Student: The target is an Actinomycetes nicotinate-nucleotide pyrophosphorylase (carboxylating): MTALDFPTEAARRLVATALDEDLGPDGLDVTSTATIPADQQATGHVVAREAGVLAGAPVIDIVLAGVAERTGGRPPAVDVRVADGTRLQAGDVIAVVAGATQQVLMAERTLLNIMSRLSGVATHTRRWADALAGTGCTVLDTRKTTPGLRALEKYAVRAGGGTNKRMGLYDVAMVKDNHVLAAGGVGAAFAAIRKRHPDVTIEVEVETTAQAIEALEAGARFLMCDNMSTDLLRETVTAARGWAAERGETVEIEATGGLTLEVAAAYGATGIDWMSVGGLTHSSPIIDLALDLV

The starting minibinder is: RRLSYFERQILERRARRILSYLAFKARKARKGRSSASRAERARARAYYAKVYRLLRRFERAEDGREARRLFEEIQDLFREFRQ

The predicted pose of the binder on its target:
């Protein structure tokens, strides 16, 4: 597995927005400042309340720093005990935070909101990764992300055992049926992209084995098989791999379109390399995490 | 032009497929003991070694143009092997 690089700058922007919502321009928690002595110290445990996969533990330091900046306080110390990508059981202690009680409590909701959401994405992704284990197929995310959260949600997909597809429209080119119609054919569309963007990777969407071979003849080496049955996928994989092997070429093959977890293993067994699932980033429930003062 | 995260995953996976094919051709799975069969397996091992070294360099390359060039060398070796 590739090492996980936490998207720190995207997280800082998100945390700033979240703390502005919670603390306002003056960095104020009216309950904590009224009820808790400023010098009181506490130890809190960030814990899992249910099974899942952890993503977003690095955000704890970012949130604590953001609270300290807004309140003039000192950020509590953090001891992260569980790495992102680790399977969780209910009761697991993810991290220990120790410092001023006011600082810990002001940070609590923001850090839990972010970690619970990212862990939800990672947990959902891990179900797909587990279903595909042994098949050679990897689950991919999509651009169907929460506006503003794409970098973090796609990071959580990687923590869950999936792979990131293109980060935006400026990345890999993707030729779909409307592009083919507008350009006058898959060959024309491919040539136009190659002329303008000679180094970009081009994916071509296909619905039949004949279209797959046509795309390969035009120069495509990444096929998106849209709404194919498992029988058609096996046929298409066999034909595309055979075409490529005869020519000393390689091809990557993705299945897309309406896939569900129930059929993941059957599709993964067809010989495809990838399957894309929009639901990883648009329909993942949160994982129940908590902070317990001890 | 920088190589995006997904482009790198695609190229790496294509390179590993080439390596796996060469490994298969180098193994005794073909069961032949003739001099021609031994020569074919030896050829496959030689190409495997070349592709493996280039893939290691690809994995370490930070420059997108270098990474693409290394992949193209791997792809050229595979075309050569298939002839």
């Amino acid at each position: 597995m590739t090492a996980l690089d936490f998207p720190t700058e995207a997280a800082r922007r998100l945390v700033a927005t979240a703390l502005d919502e919670d603390l306002g321009p003056d960095g104020l928690d009216v309950t904590s400042t009224a009820t808790i002595p400023a010098d009181q110290q506490a130890t809190g445990h960030v814990v899992a309340r249910e099974a899942g996969v952890l993503a977003g533990a690095p955000v704890i330091d970012i949130v604590l720093a953001g609270v300290a900046e807004r309140t003039g306080g000192r950020p509590p110390a953090v001891d992260v005990r569980v790495a992102d990508g680790t399977r969780l059981q209910a009761g697991d202690v993810i991290a220990v935070v120790a410092g001023a009680t006011q600082q810990v409590l002001m940070a609590e909701r923001t850090l839990l909101n972010i970690m619970s959401r990212l862990s939800g994405v990672a947990t959902h992704t891990r179900r797909w990764a587990d279903a595909l284990a042994g098949t050679g197929c990897t689950v991919l995310d999509t651009r169907k992300t929460t506006p503003g959260l794409r970098a973090l949600e796609k990071y959580a997909v990687r923590a869950g055992g999936g792979t990131n597809k293109r980060m935006g429209l400026y990345d890999v080119a993707m030729v779909k049926d409307n592009h083919v119609l507008a350009a006058g054919g898959v060959g024309a569309a491919f040539a136009a992209i190659r002329k303008r963007h000679p180094d970009v990777t081009i994916e071509v969407e296909v619905e039949t084995t004949a279209q797959a071979i046509e795309a390969l003849e035009a120069g495509a080496r990444f096929l998106m098989c849209d709404n194919m049955s498992t029988d058609l996928l096996r046929e298409t994989v066999t034909a595309a791999r055979g075409w490529a092997a005869e020519r000393g070429e390689t091809v990557e093959i993705e299945a897309t379109g309406g896939l569900t977890l129930e059929v993941a293993a059957a599709y993964g067994a067809t010989g495809i390399d990838w399957m894309s699932v929009g639901g990883l980033t648009h329909s993942s429930p949160i994982i129940d995490l908590a902070l317990d003062l001890v | 032009r920088r190589l995006s995260y997904f482009e790198r995953q695609i190229l790496e996976r294509r390179a590993r497929r080439i390596l796996s094919y060469l490994a298969f051709k180098a193994r005794k799975a073909r069961k032949g003991r003739s001099s021609a069969s031994r020569a074919e397996r030896a050829r496959a091992r030689a190409y495997y070694a070349k592709v493996y070294r280039l893939l290691r360099r690809f994995e370490r390359a930070e420059d997108g143009r270098e990474a693409r060039r290394l992949f193209e060398e791997i792809q050229d070796l595979f075309r050569e092997f298939r002839q």

How does it sit?

Tutor: Binder helix 1 lies across target strands bearing L140, F222, E252 and W274, while helix 3 meets the target loop around G248. All structures and binding changes here come from a computer model, not from measurements.

Student: The first trial changes R to K at position 13 and L to Y at 55. R13 hydrogen-bonds to target G136, T138 and D273 and forms a salt bridge with D273; L55 is off the interface. Would this help or hurt?

Tutor: Hurt, the model predicts. K13 keeps the hydrogen bonds but loses the salt bridge. That may matter, though Y55, which makes no lasting contact, could contribute.

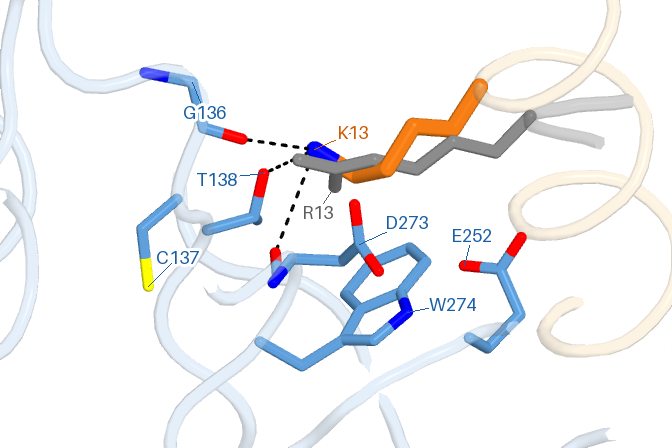
R to K at 13 near target T138 and D273, with the old side chain gray, the new orange and target residues blue. The close-ups each come from a single predicted structure, whose polar contacts are dashed; only those that persist from model to model count as bonds in the text.

Student: Next come Q to L at position 9, I to M at 10 and A to R at 42. Q9 touches target T163, I10 touches F222, and A42 nothing. Up, down, or flat?

Tutor: About flat, as predicted. L9 shifts to target W274 and M10 adds T201 and E252, but binder Y5 and R13 lose contacts, perhaps offsetting that.

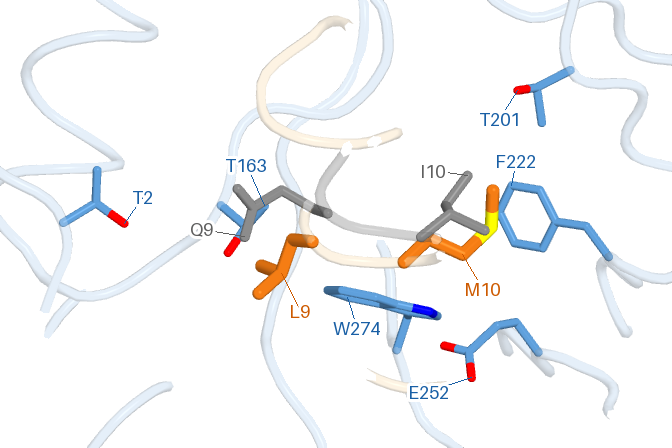
I to M at 10 and Q to L at 9, near target T163, F222 and W274.

Student: Which direction does binding move with I to V at position 10, against target F222, and Q to Y at 75, which hydrogen-bonds to target G248's backbone?

Tutor: Sharply downward in the prediction, with no reliable placement of the binder. Valine may be too short, or tyrosine too bulky.

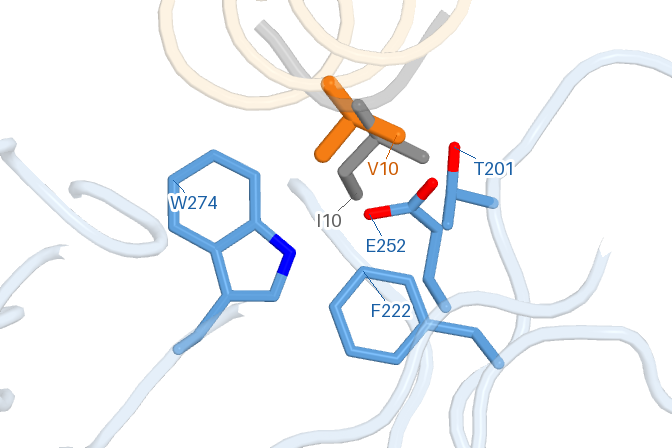
I to V at 10, near target T201 and F222.

Student: Would Q to Y at position 75 help or hurt alongside F to K at 6? F6 nestles against target L140, K165 and F222.

Tutor: Hurt badly, by prediction; the docking becomes uncertain. Lysine plausibly suits that largely hydrophobic patch poorly, but Y75 is also suspect.

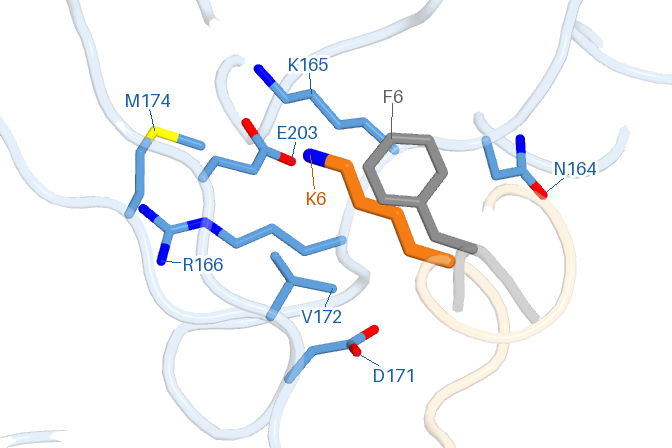
F to K at 6, overlaid on the earlier pose, near target K165 and D171.

Student: Take F to K at position 6, I to V at 10 and R to M at 17, where R17 pairs with target E252 and D273. Up, down, or flat?

Tutor: Far down, computationally, again without a trustworthy pose. Hydrophobic bulk and a positive charge go together, so the blame can't be divided.

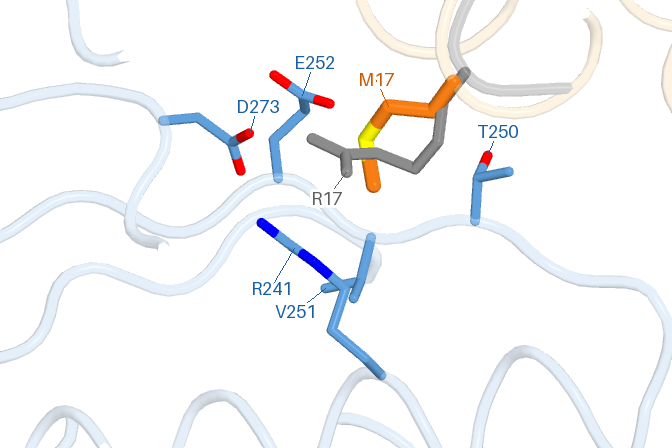
R to M at 17, overlaid on the earlier pose, near target E252 and D273.

Student: Which way with S to H at position 4 and Y to N at 5? S4 hydrogen-bonds to target D171; Y5 touches R158 and N164.

Tutor: Downward, the model says. H4 touches D171 without the hydrogen bond, and N5 loses its hold. Either could be responsible.

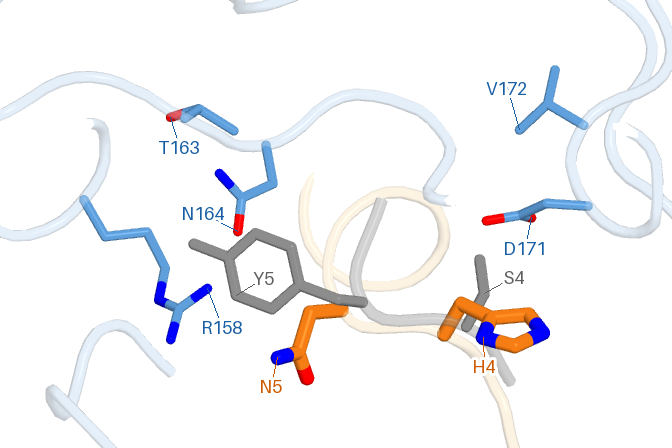
Y to N at 5 and S to H at 4, near target R158 and D171.

Student: Would E to M at position 7, R to H at 17 and F to K at 78 help or hurt? E7 hydrogen-bonds to target T201 near the like-charged D171, R17 has its salt bridges, and F78 covers G248 and T250.

Tutor: They are predicted to hurt greatly, leaving no dependable pose. Losing charge pairing and aromatic packing could weaken both helices' grip.

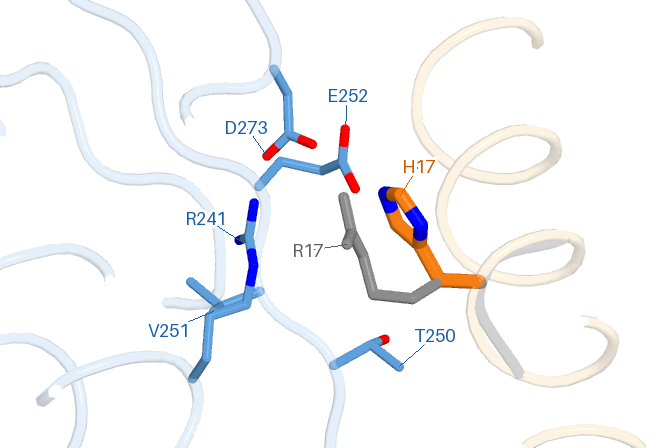
R to H at 17, overlaid on the earlier pose, near target E252 and D273.

Student: Now E to L at position 7, beside target T201; R to K at 13, beside D273; and R to A at 82, which hydrogen-bonds to A245's backbone. Up, down, or flat?

Tutor: Up, in the model, so this becomes the current lead. L7 grazes target T201, K13 keeps its hydrogen bonds, and A82 meets R247. Binder R14 gains a salt bridge with target E252 and a hydrogen bond to R221's backbone. That may help, but the same salt bridge appears in the first trial, so the cause is unclear.

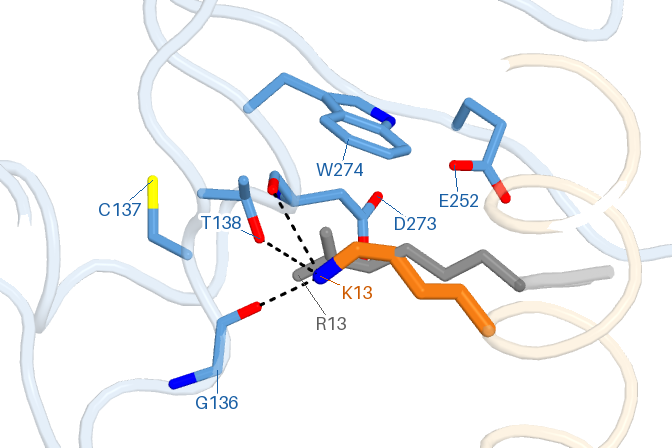
R to K at 13, near target G136, T138 and W274.

Student: Which direction with Y to K at position 5, F to M at 78 and R to L at 79? Y5 now touches target T2 and T163, F78 lines the G248 loop, and R79 pairs with E249.

Tutor: Steeply downward in predicted binding, with the placement unresolved. Helix 3 gives up a ring and a charge, possibly loosening it from the loop.

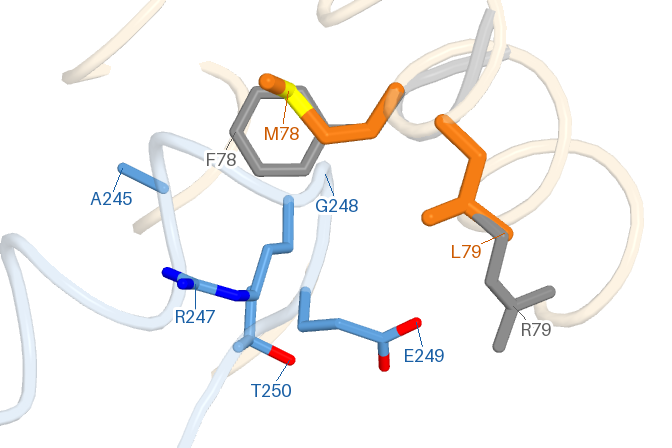
F to M at 78 and R to L at 79, overlaid on the earlier pose, near target G248 and E249.

Student: Would R to Q at position 14, R to K at 68 and R to M at 79 help or hurt? These arginines pair with target E252, D199 and E249, respectively.

Tutor: Hurt considerably, the model expects. Q14 hydrogen-bonds to target T250 and M79 still touches G248, but all those salt bridges vanish, which likely explains the drop.

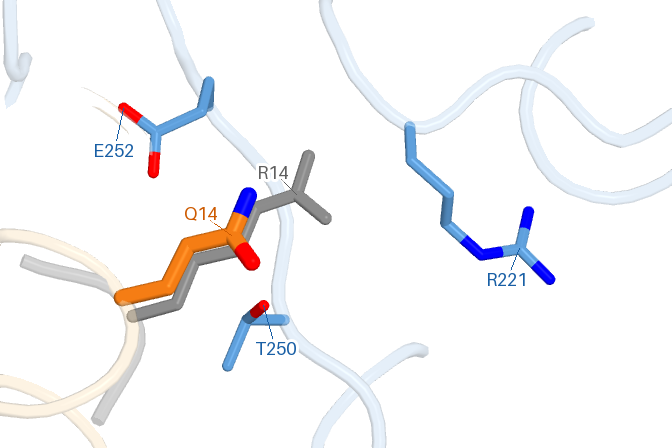
R to Q at 14, near target R221, T250 and E252.

Student: Consider Q to S at position 9, now against target W274; R to I at 17, paired with D273; and A to M at 82, against R247. Up, down, or flat?

Tutor: Well down, by prediction. S9 retains W274 and M82 moves to G248, while I17 only brushes the target. The lost D273 salt bridge is a plausible cause.

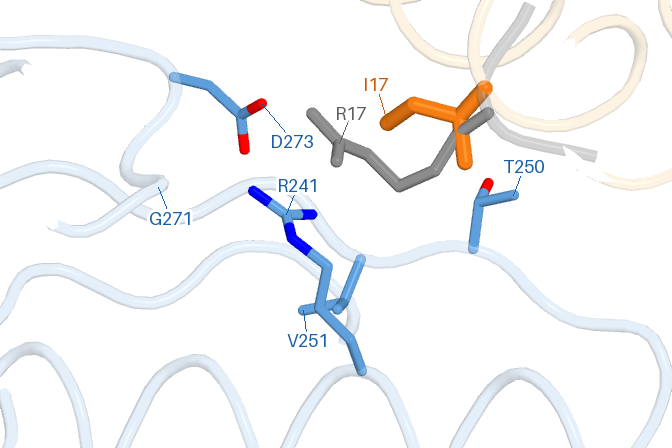
R to I at 17, near target R241 and D273.

Student: Which direction with Y to D at position 5, against target T2 and T163, and I to M at 10, against F222 and E252?

Tutor: Upward in the prediction, making this the current lead. D5 skims target R158, M10 adds T201, and binder Q9 now hydrogen-bonds to T163. Methionine's reach and aspartate's complementary charge may both help, though M10 brings no net gain in the second trial.

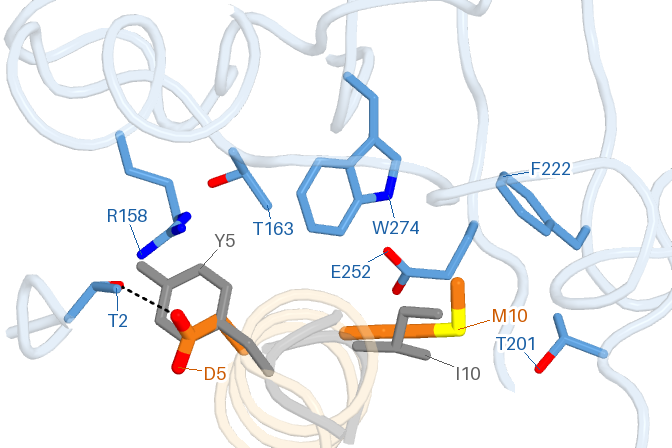
I to M at 10 and Y to D at 5, near target R158, T201 and F222.

Student: Would L to E at position 7, R to D at 65 and E to R at 72 help or hurt? Only L7 reaches the target, faintly, at T201.

Tutor: Neither, really, in the model. None of the new residues holds a contact, suggesting that leucine at 7 is dispensable here.

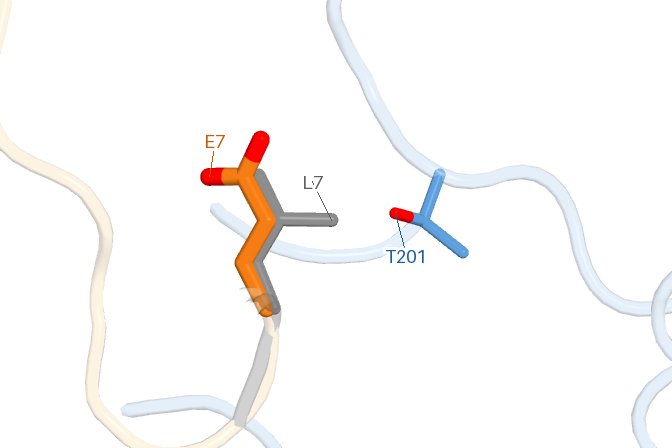
L to E at 7, near target T201.

Student: Next, Q to L at position 9, hydrogen-bonded to target T163, with R to E at 30 and at 56, both off the interface. Up, down, or flat?

Tutor: Essentially flat, as computed. L9 settles against target T138 and W274, perhaps replacing the hydrogen bond with packing.

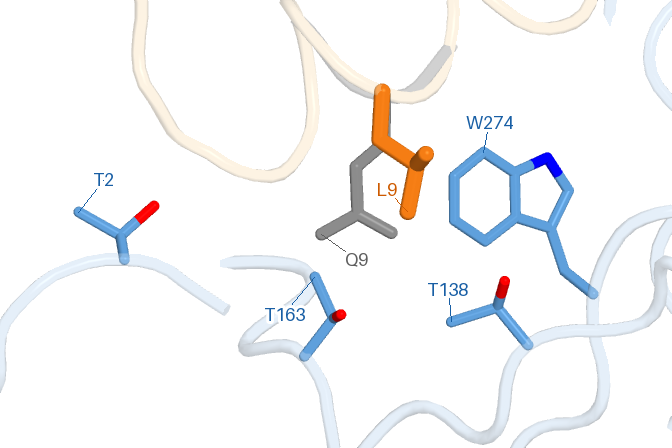
Q to L at 9, near target T138, T163 and W274.

Student: Which way with A to R at position 42 and R to A at 60, both in helix 2 and clear of the target?

Tutor: Nowhere; predicted binding stays about level, probably because the new residues also stay clear.

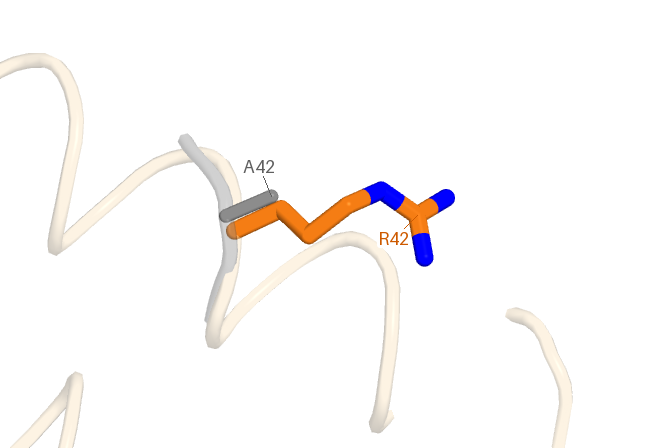
A to R at 42, with no target residue close enough to draw.

Student: Would K to E at position 13, R to E at 17 and R to W at 79 help or hurt? K13 and R17 engage target D273, and R79 engages E249.

Tutor: Hurt severely, the model predicts, and it finds no convincing pose. The glutamates would probably repel D273, and tryptophan cannot form the E249 salt bridge.

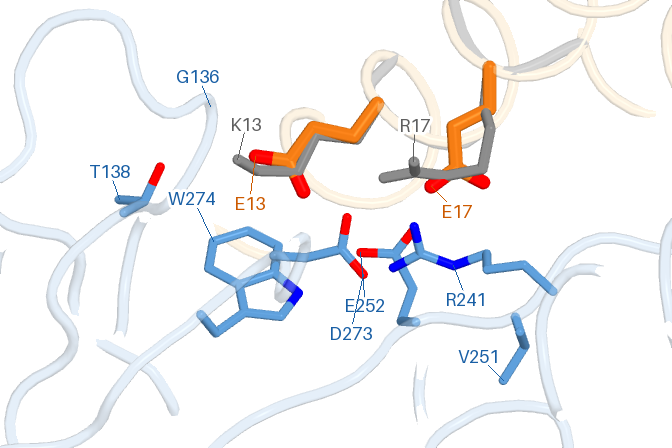
R to E at 17 and K to E at 13, overlaid on the earlier pose, near target E252 and D273.

Student: Take D to Y at position 5, near target R158; M to L at 10, against T201, F222 and E252; and K to R at 13, bonded to G136, T138 and D273. Up, down, or flat?

Tutor: Far down in the prediction. Y5 gains target contacts and R13 keeps the hydrogen bonds, but L10 trades T201 for W274. Binder R14 lies against the like-charged target R221, and helix 3 loses some contacts. These shifts may contribute, but no single change is isolated.

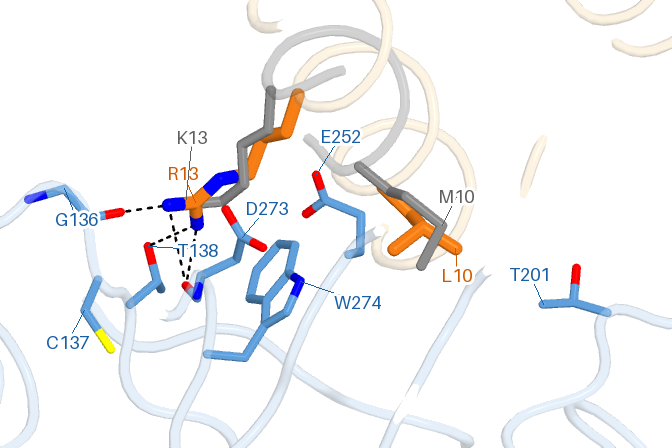
K to R at 13 and M to L at 10, near target T201, D273 and W274.

Student: Which design is best overall?

Tutor: The current lead, carrying D5, L7, M10, K13 and A82. It is predicted to bind far better than the start, with a confidently modelled interface: RRLSDFLRQMLEKRARRILSYLAFKARKARKGRSSASRAERARARAYYAKVYRLLRRFERAEDGREARRLFEEIQDLFREFAQ

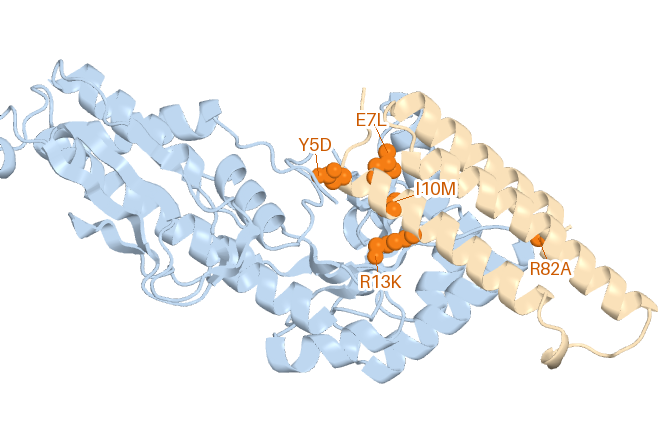
The final complex, target pale blue and binder pale orange, with side chains that differ from the start as orange spheres.

Student: What does this target want from a binder?

Tutor: The predictions favor hydrophobic side chains around target F222: an aromatic at binder position 6 and methionine at 10. They favor lysine at 13 for hydrogen bonds, and arginines at 14, 17 and 79 facing target E252, D273 and E249. Binder Q75 and F78 hold the G248 loop, and the best design has small residues at 5 and 82. Positions 7 and 9 and the tested sites off the interface look tolerant.

Since the changes come in groups, individual preferences are inferences. The predictions argue against lysine at 6, valine at 10, tyrosine at 75, losing the ring at 78, and neutralizing or reversing the positive charges that face the target's acidic residues.